Target, gamma-glutamylcyclotransferase from Bacillota (possibly one domain of it): MRYYFAYGSNMNLEQMARRCPDAEAVGRCVLKDYRLAFRGNRTGWGVASILPEPGKEVQGLLWKITPKCEKSLDFYEGYPNLYGKKEVTVRTKTGEQANVAVYQLH

Starting nanobody, numbered sequentially along its chain: QVQLVESGGGLVQAGGSLRLSCAASGSISRFKVLGWYRQAPGKQRELVAAINFVGWLLYADSVKGRFTLSRDNAKNTVYLQMNSLKPEDTAVYYCNVELPGDYWGQGTQVTVSS

In silico complex, binder last:
């Protein structure tokens, strides 16, 4: 099992259940010192990302995921082609959770 | 705006084959994700097969080696070739395109009898 931070379309529970049936929603959380960003691309559809920005924060949803879920997410995010992946720390209502995977545009 | 029209569903005996088609009313060349889902009575809609904008394929474990997703870009059509069908493949099959927006077909019934 691994933790994953969703800040875009995968906060939608129906979509996530479809993409990752084994995933377990943990709860709302906050990624500090980042801001939400949107990028256009040459294909004509915008993509969400996050950028470092001291004093800002990004609201999101914390998930517990299986290796199979992560493979599915890599497919939907186009990792490593479109998005990269890194680890962050998020704040939940019960404290901080480290070693949380997040997708971020290259 | 895109409309999706599915065809090719029906009744087939176990071990048989069907080919589903999904014709799009407009260009789908800029898709994020393109594929097929299915829903059996009392179950959640589940992935069957999809292709992403990179060109990578993803199949449900239950259909690998039996089902093949393909597409014809000139016809704006996506296909699902279903071989070695089993009664547990019985479901309504839905075509799905993720563009800006999320588009679904009406569904086509596939029924596999023993």
């Amino acid at each position: 099992m691994r933790y994953y931070f969703a800040y875009g379309s995968n906060m939608n529970l129906e979509q996530m259940a479809r993409r990752c049936p084994d995933a377990e929603a943990v709860g709302r959380c906050v990624l500090k010192d980042y801001r939400l960003a949107f990028r256009g691309n040459r294909t004509g559809w915008g993509v969400a990302s996050i950028l470092p920005e001291p004093g800002k924060e990004v609201q999101g949803l914390l998930w517990k995921i299986t290796p199979k879920c992560e493979k599915s997410l890599d497919f939907y995010e186009g990792y490593p082609n479109l998005y990269g992946k890194k680890e962050v720390t998020v704040r939940t209502k019960t404290g901080e959770q480290a070693n949380v995977a997040v997708y971020q545009l290259h | 705006q895109v409309q999706l029209v599915e065809s090719g569903g029906g009744l087939v005996q176990a071990g048989g084959s069907l080919r589903l088609s999904c014709a799009a009313s407009g260009s789908i060349s800029r898709f994020k994700v393109l594929g097929w889902y299915r829903q059996a009575p009392g179950k959640q809609r589940e992935l069957v097969a999809a292709i992403n904008f990179v060109g990578w394929l993803l199949y449900a474990d239950s259909v690998k080696g039996r089902f093949t997703l393909s597409r014809d870009n000139a016809k704006n059509t996506v296909y699902l070739q279903m071989n070695s069908l089993k009664p547990e493949d019985t479901a309504v099959y839905y075509c799905n395109v993720e563009l800006p927006g999320d588009y679904w077909g009406q569904g086509t019934q596939v029924t596999v009898s023993s």

All structures and binding outcomes here come from prediction rather than experiment.

## Variant 1: positions 56 and 100

W56->R with P100->R yields a binder predicted to grip the target more firmly than the starting design. In CDR2, W56 lies across the target's G78–N81 loop, whereas R56 hydrogen-bonds to N81. In CDR3, P100 rests against target W45, whereas R100 hydrogen-bonds to the backbone of target G44. Long hydrogen-bond donors may suit these loops, though neither mutation can be credited separately. Both carry forward in the new parent.

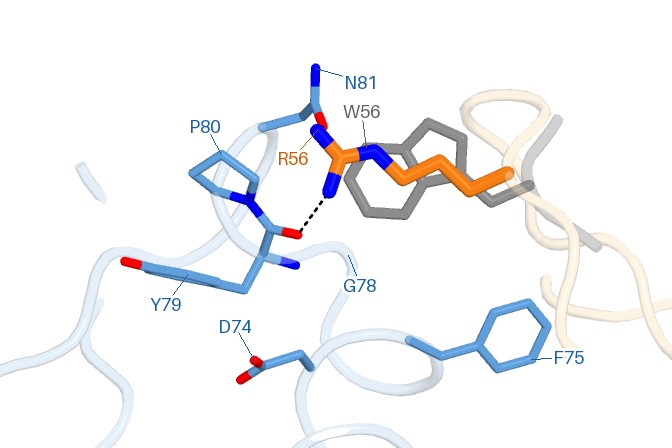
W56->R beside target F75 and G78–N81, with the old side chain gray, the new one orange and target residues blue. Only one of the repeated predictions is pictured each time, with dashes for its possible hydrogen bonds; the text goes by what most predictions agree on, which may be fewer bonds.

## Variant 2: positions 53 and 100

Flag on F53->V with R100->Q: predicted affinity loss. F53 in CDR2 spans target W45, G78 and L82, but the short valine only grazes L82. Q100 lies against target W45 without arginine's bond to G44, and binder R30 loses its backbone hydrogen bond to W45. Reduced reach at either position could be responsible. The parent stays.

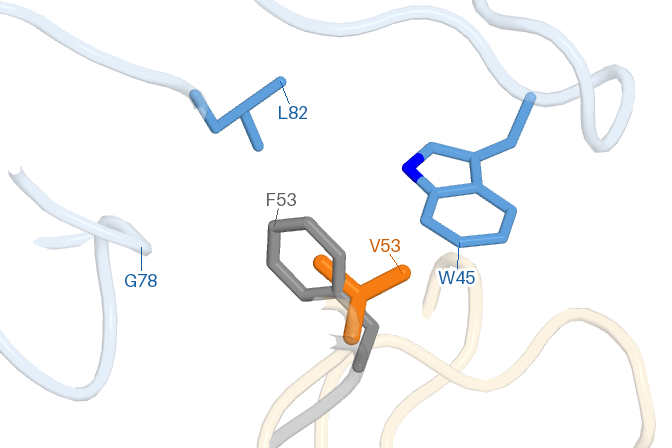
F53->V with target W45, G78 and L82.

## Variant 3: positions 30 and 32

With R30->M and K32->Y in CDR1, predicted binding suffers badly. M30 keeps contact with target T43 and adds R42, but the backbone bond to W45 disappears. Y32 retains lysine's contact with target W45, removes a positive charge near R19, and both touches Y76 and bonds to its backbone. These contacts look reasonable and do not explain so large a drop. Both mutations are discarded.

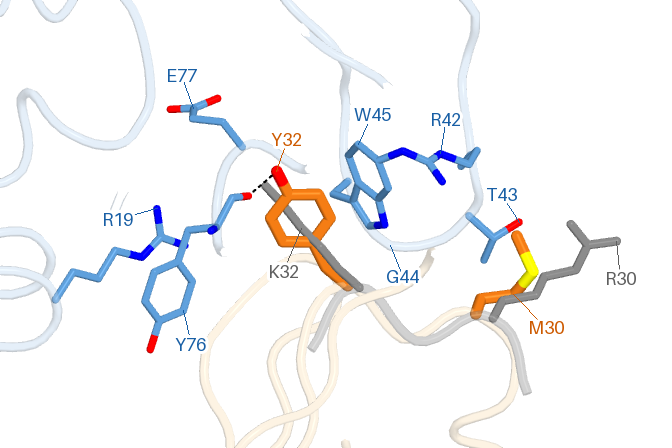
R30->M and K32->Y with target R19, R42–W45 and Y76.

## Variant 4: position 30

R30->S gives a binder expected to hold the target about as firmly as the parent. Serine preserves both the contact with target T43 and the bond from the binder's backbone to W45. Arginine's length and charge therefore seem dispensable here. With nothing gained, the parent keeps R30.

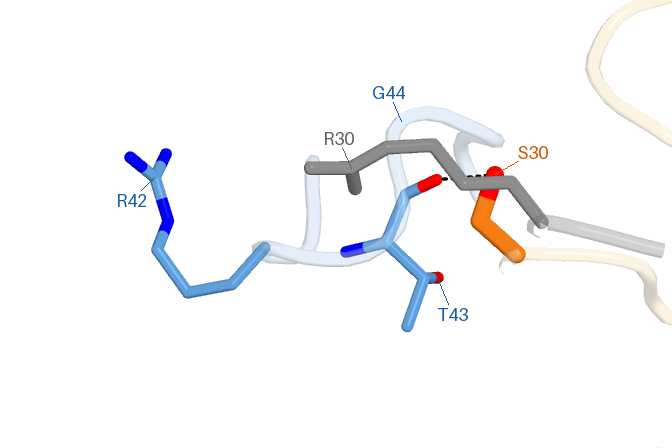
R30->S beside target R42, T43 and G44.

## Variant 5: positions 50 and 52

Flag on A50->G with N52->V: large predicted affinity loss. In the parent, both CDR2 residues sit against F75 on a target helix, and N52 hydrogen-bonds to its backbone. Glycine removes a methyl group, and valine's side chain cannot form that bond. The variant cannot be placed reliably on the target, so this explanation rests on the parent's contacts alone. Neither mutation is kept.

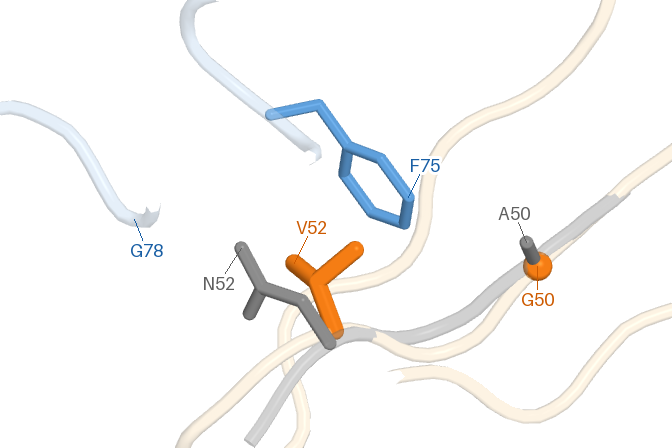
A50->G and N52->V near target F75 and G78, with the variant laid onto the parent's pose.

## Variant 6: positions 50 and 98

On the matter of A50->I with E98->Q, modelled binding weakens. The larger I50 reaches target Y76 as well as F75, while in CDR3 the salt bridge from E98 to target R19 becomes a neutral hydrogen bond. The pose shifts: binder K32 leaves W45 for target V47 and E77, and binder V33 loses F75. Added bulk, lost charge or both may be to blame. The parent stands.

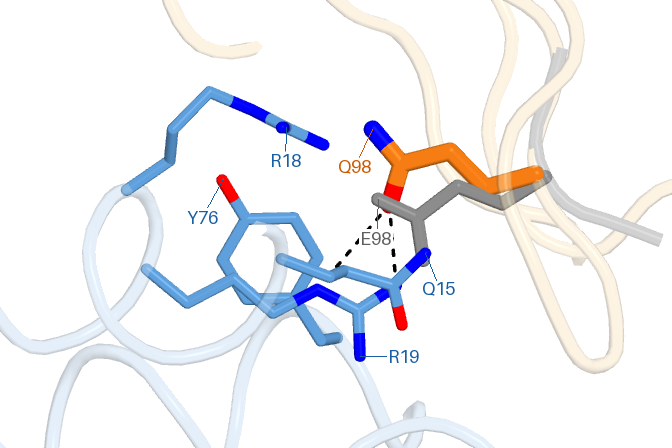
E98->Q with target Q15, R18, R19 and Y76, the parent laid onto the new pose.

## Variant 7: position 53

F53->H yields a binder with a looser predicted grip than the parent's. Histidine still meets target W45 but gives up G78 and L82. Its smaller, more polar ring appears unable to bridge the two target loops as phenylalanine does. F53 is retained.

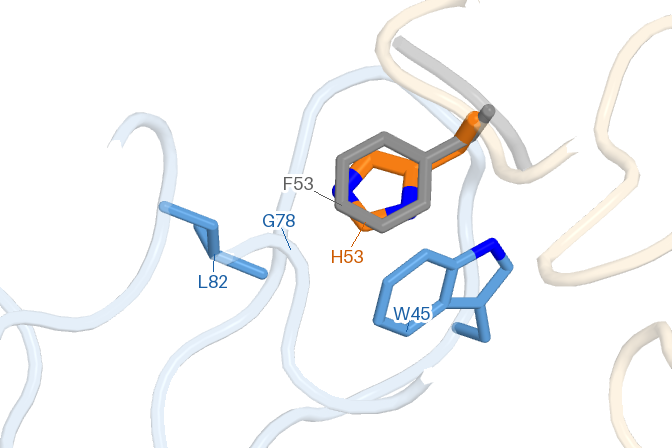
F53->H with target W45, G78 and L82.

## Variant 8: position 30

Flag on R30->K: probably no change in predicted affinity. Lysine keeps the contact with target T43 and the backbone bond to W45, and adds a hydrogen bond to the backbone of R42. That bond brings no evident benefit, perhaps because water competes for it. The parent is unchanged.

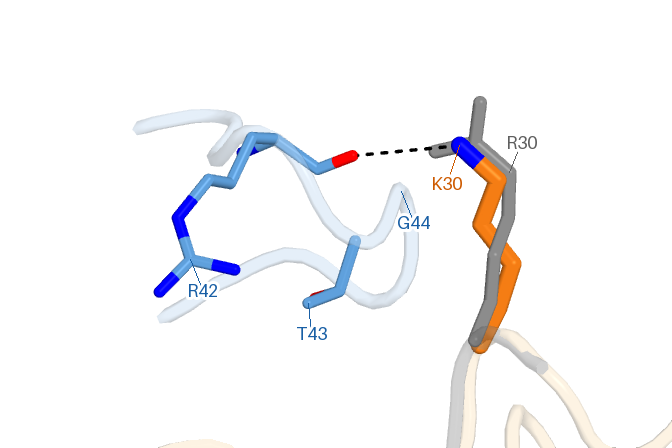
R30->K beside target R42, T43 and G44.

## Variant 9: positions 31 and 102

Under F31->N with D102->P, computed binding falls sharply. In CDR1, F31 only brushes target W45, and N31 only brushes T43. In CDR3, proline still touches target R18 but cannot replace aspartate's salt bridge. Binder R30, K32 and F53 all lose their interactions with W45 too. The missing charge pair may matter, as may altered loop shapes, but the effects cannot be separated. Both mutations are dropped.

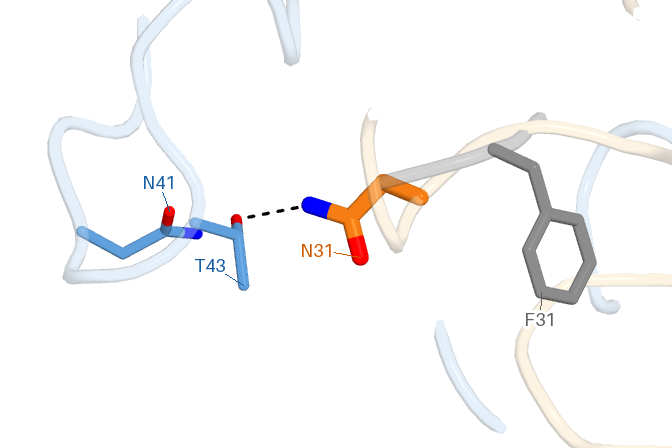
F31->N near target N41 and T43, with the parent laid onto the new pose.

## Variant 10: positions 53 and 57

F53->L with L57->Y produces a binder predicted to grip about as well as the parent. L53 keeps target L82 but loses W45 and G78, and binder R30 loses its backbone bond to W45. Position 57, also in CDR2, skims target F75 with either side chain. The contacts do not show why these losses are tolerated. Neither mutation carries forward.

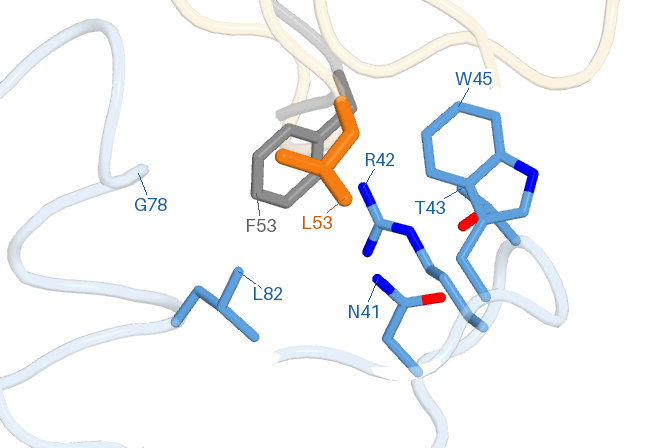
F53->L with target R42, T43, W45, G78 and L82.

## Variant 11: positions 51 and 52

Flag on I51->G with N52->D: steep drop in predicted affinity, with no dependable binding pose. I51 has little contact with target F75, but glycine could loosen the strand leading into CDR2. Aspartate matches asparagine's shape, yet it is charged and lacks the amide donor that probably bonds to the F75 backbone. Either change could disrupt the site, and the parent remains.

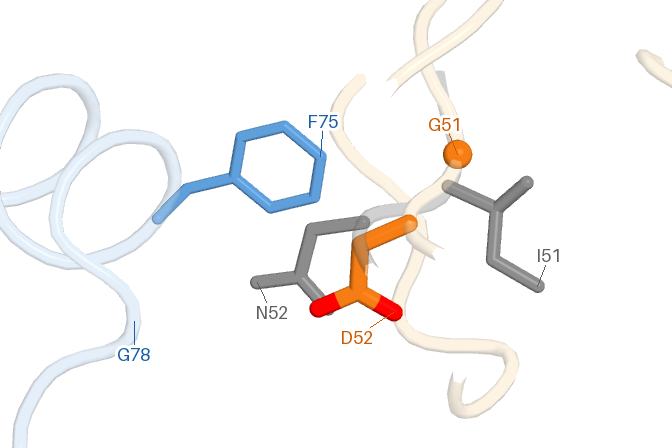
I51->G and N52->D near target F75 and G78.

## Variant 12: positions 33 and 50

As for V33->F with A50->Y, predicted binding suffers severely. V33 in CDR1 already touches target F75 and Y76, and A50 touches F75. Each new ring contacts both, but the binder's framework loses the Y37 hydrogen bond to target Y76 and the W104 contact with target R18. Two large rings plausibly crowd a space that small residues fill well. The variant is set aside.

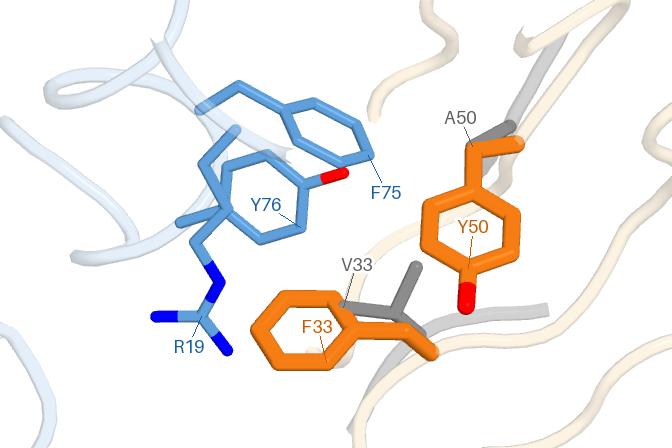
V33->F and A50->Y with target R19, F75 and Y76.

## Variant 13: position 32

K32->Q yields a binder expected to hold on less firmly than the parent. Glutamine stays against target W45 and removes the like-charge pairing with R19, but binder F53 loses its own contact with W45. Lysine may help organize the contacts around that tryptophan, outweighing any repulsion. K32 stays.

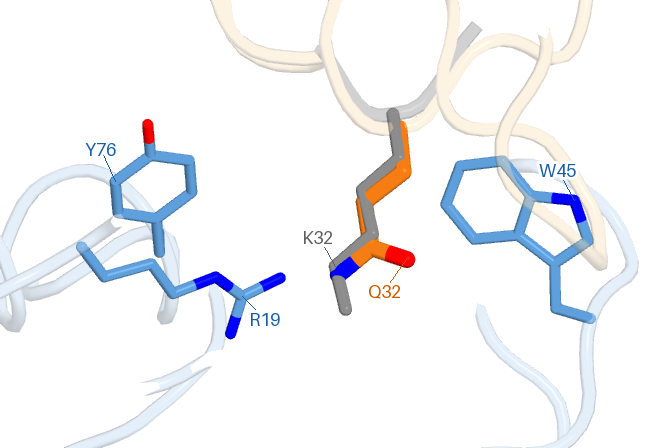
K32->Q with target R19, W45 and Y76.

## Variant 14: positions 56 and 100

Flag on R56->W with R100->L: lower predicted affinity. W56 trades the hydrogen bond to target N81 for contact with F75, Y79 and P80. L100 lies against target G44 and W45 without bonding to the G44 backbone. As in variant 1, the arginine pair outperforms a nonpolar pair, suggesting that at least one of those hydrogen bonds matters. Both arginines remain.

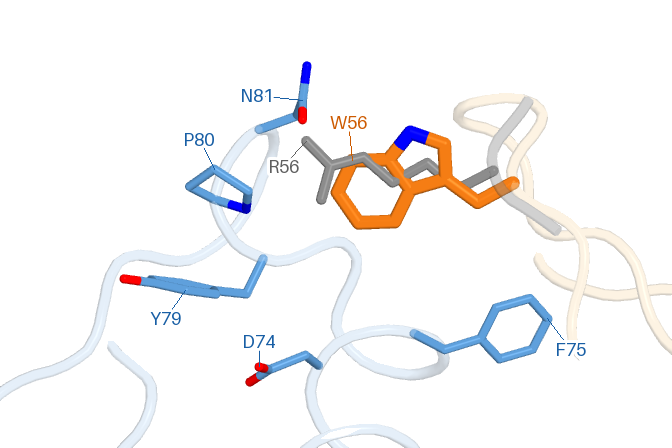
R56->W with target D74, F75 and Y79–N81.

## Variant 15: position 54

On the matter of V54->L, predicted binding improves. Valine at this CDR2 position touches only target N81, while the longer leucine also reaches G78. Glycine has no side chain to shield its backbone, so leucine probably adds close contact along this loop. L54 joins R56 and R100 in the new parent.

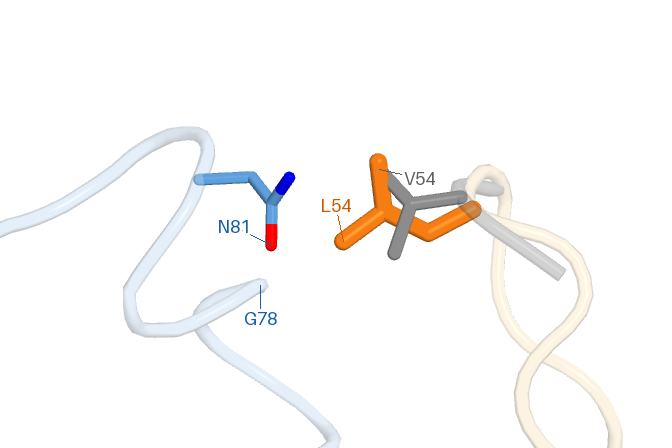
V54->L beside target G78 and N81.

## Variant 16: position 98

E98->G gives a binder modelled to grip less firmly than the new parent. The salt bridge to target R19 vanishes, and glycine makes no lasting contact. Binder K32 picks up target Y76 and E77, but R30 loses T43 and R100 loses its bond to G44. Together with variant 6, this suggests that the negative charge helps seat the binder. E98 is kept.

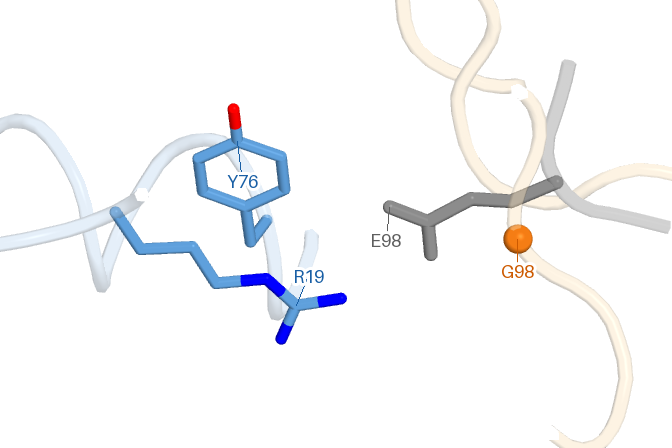
E98->G with target R19 and Y76.

## Variant 17: positions 31 and 58

Flag on F31->L with L58->V: predicted affinity declines. Position 31 remains in marginal contact with target W45. In CDR2, L58 covers S72 and F75 on the target helix, whereas V58 reaches only F75, which binder R56 now also touches. Reduced coverage of the helix is a plausible cause, though F31->L may contribute. The parent holds.

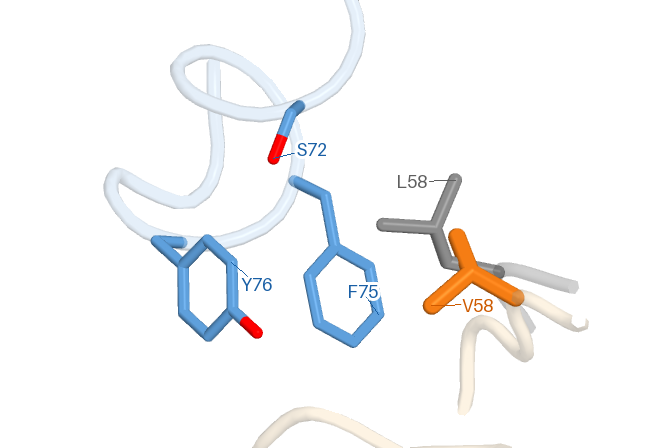
L58->V with target S72, F75 and Y76.

## Variant 18: position 53

With F53->L alone, computed binding weakens. Leucine again keeps only target L82, losing W45 and G78. Binder R30 gains contact with W45, but R100 loses its bond to G44. The same mutation has a neutral outcome in variant 10, where L57->Y accompanies it and position 54 is valine, so its cost seems to depend on context. F53 stays.

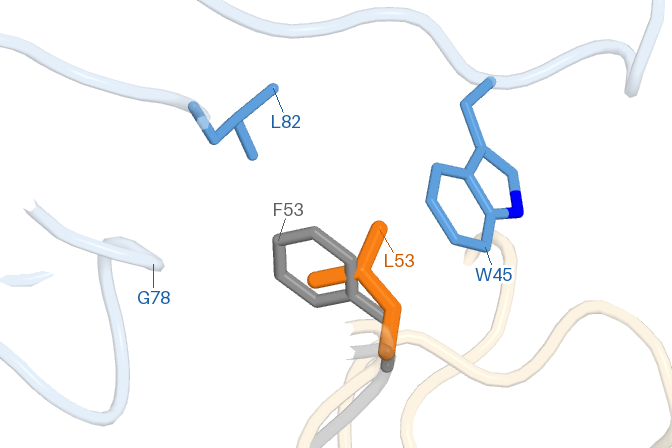
F53->L with target W45, G78 and L82.

## What the predictions favor

The best design is variant 15, carrying V54->L, W56->R and P100->R. It is predicted to bind far better than the starting nanobody, with moderate confidence in the modelled interface.

Final sequence: QVQLVESGGGLVQAGGSLRLSCAASGSISRFKVLGWYRQAPGKQRELVAAINFLGRLLYADSVKGRFTLSRDNAKNTVYLQMNSLKPEDTAVYYCNVELRGDYWGQGTQVTVSS

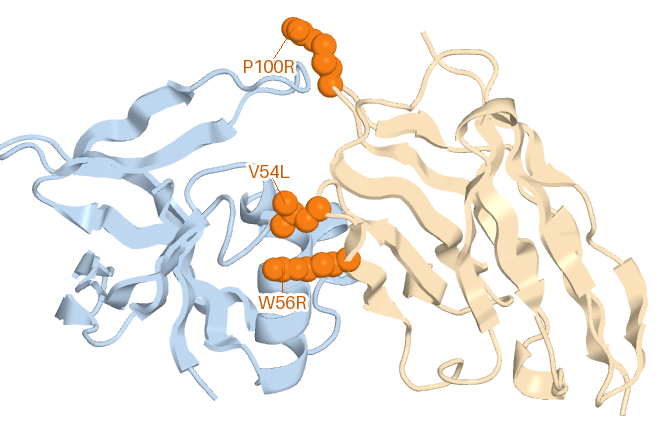
The whole final complex, with the target pale blue, the binder pale orange and side chains that differ from the start as orange spheres.

Around the target's helical F75 and Y76, the predictions favor compact binder residues at V33 and A50, an amide at N52 that bonds to the F75 backbone, and leucine at 58 reaching S72. These positions were only changed in paired mutations, so their individual importance is uncertain.

Along the target's loops, they favor phenylalanine at binder position 53 bridging W45, G78 and L82, leucine at 54 covering G78 and N81, and lysine at 32 against W45. Arginines at 56 and 100, supported as a pair, supply hydrogen bonds to target N81 and the Y79 and G44 backbones. Binder position 30 accepts arginine, lysine or serine.

Opposite target R19 and R18, acidic binder residues at 98 and 102 are preferred, with firmer evidence for E98. The framework contacts of Y37 with target R18 and Y76, W104 with R18, and D61 with K68 complete the interface but were never mutated.

The predictions argue against crowding F75 and Y76 with large side chains, disturbing binder positions 50–52, shrinking F53, neutralizing K32 or removing the acids that face the target's arginines.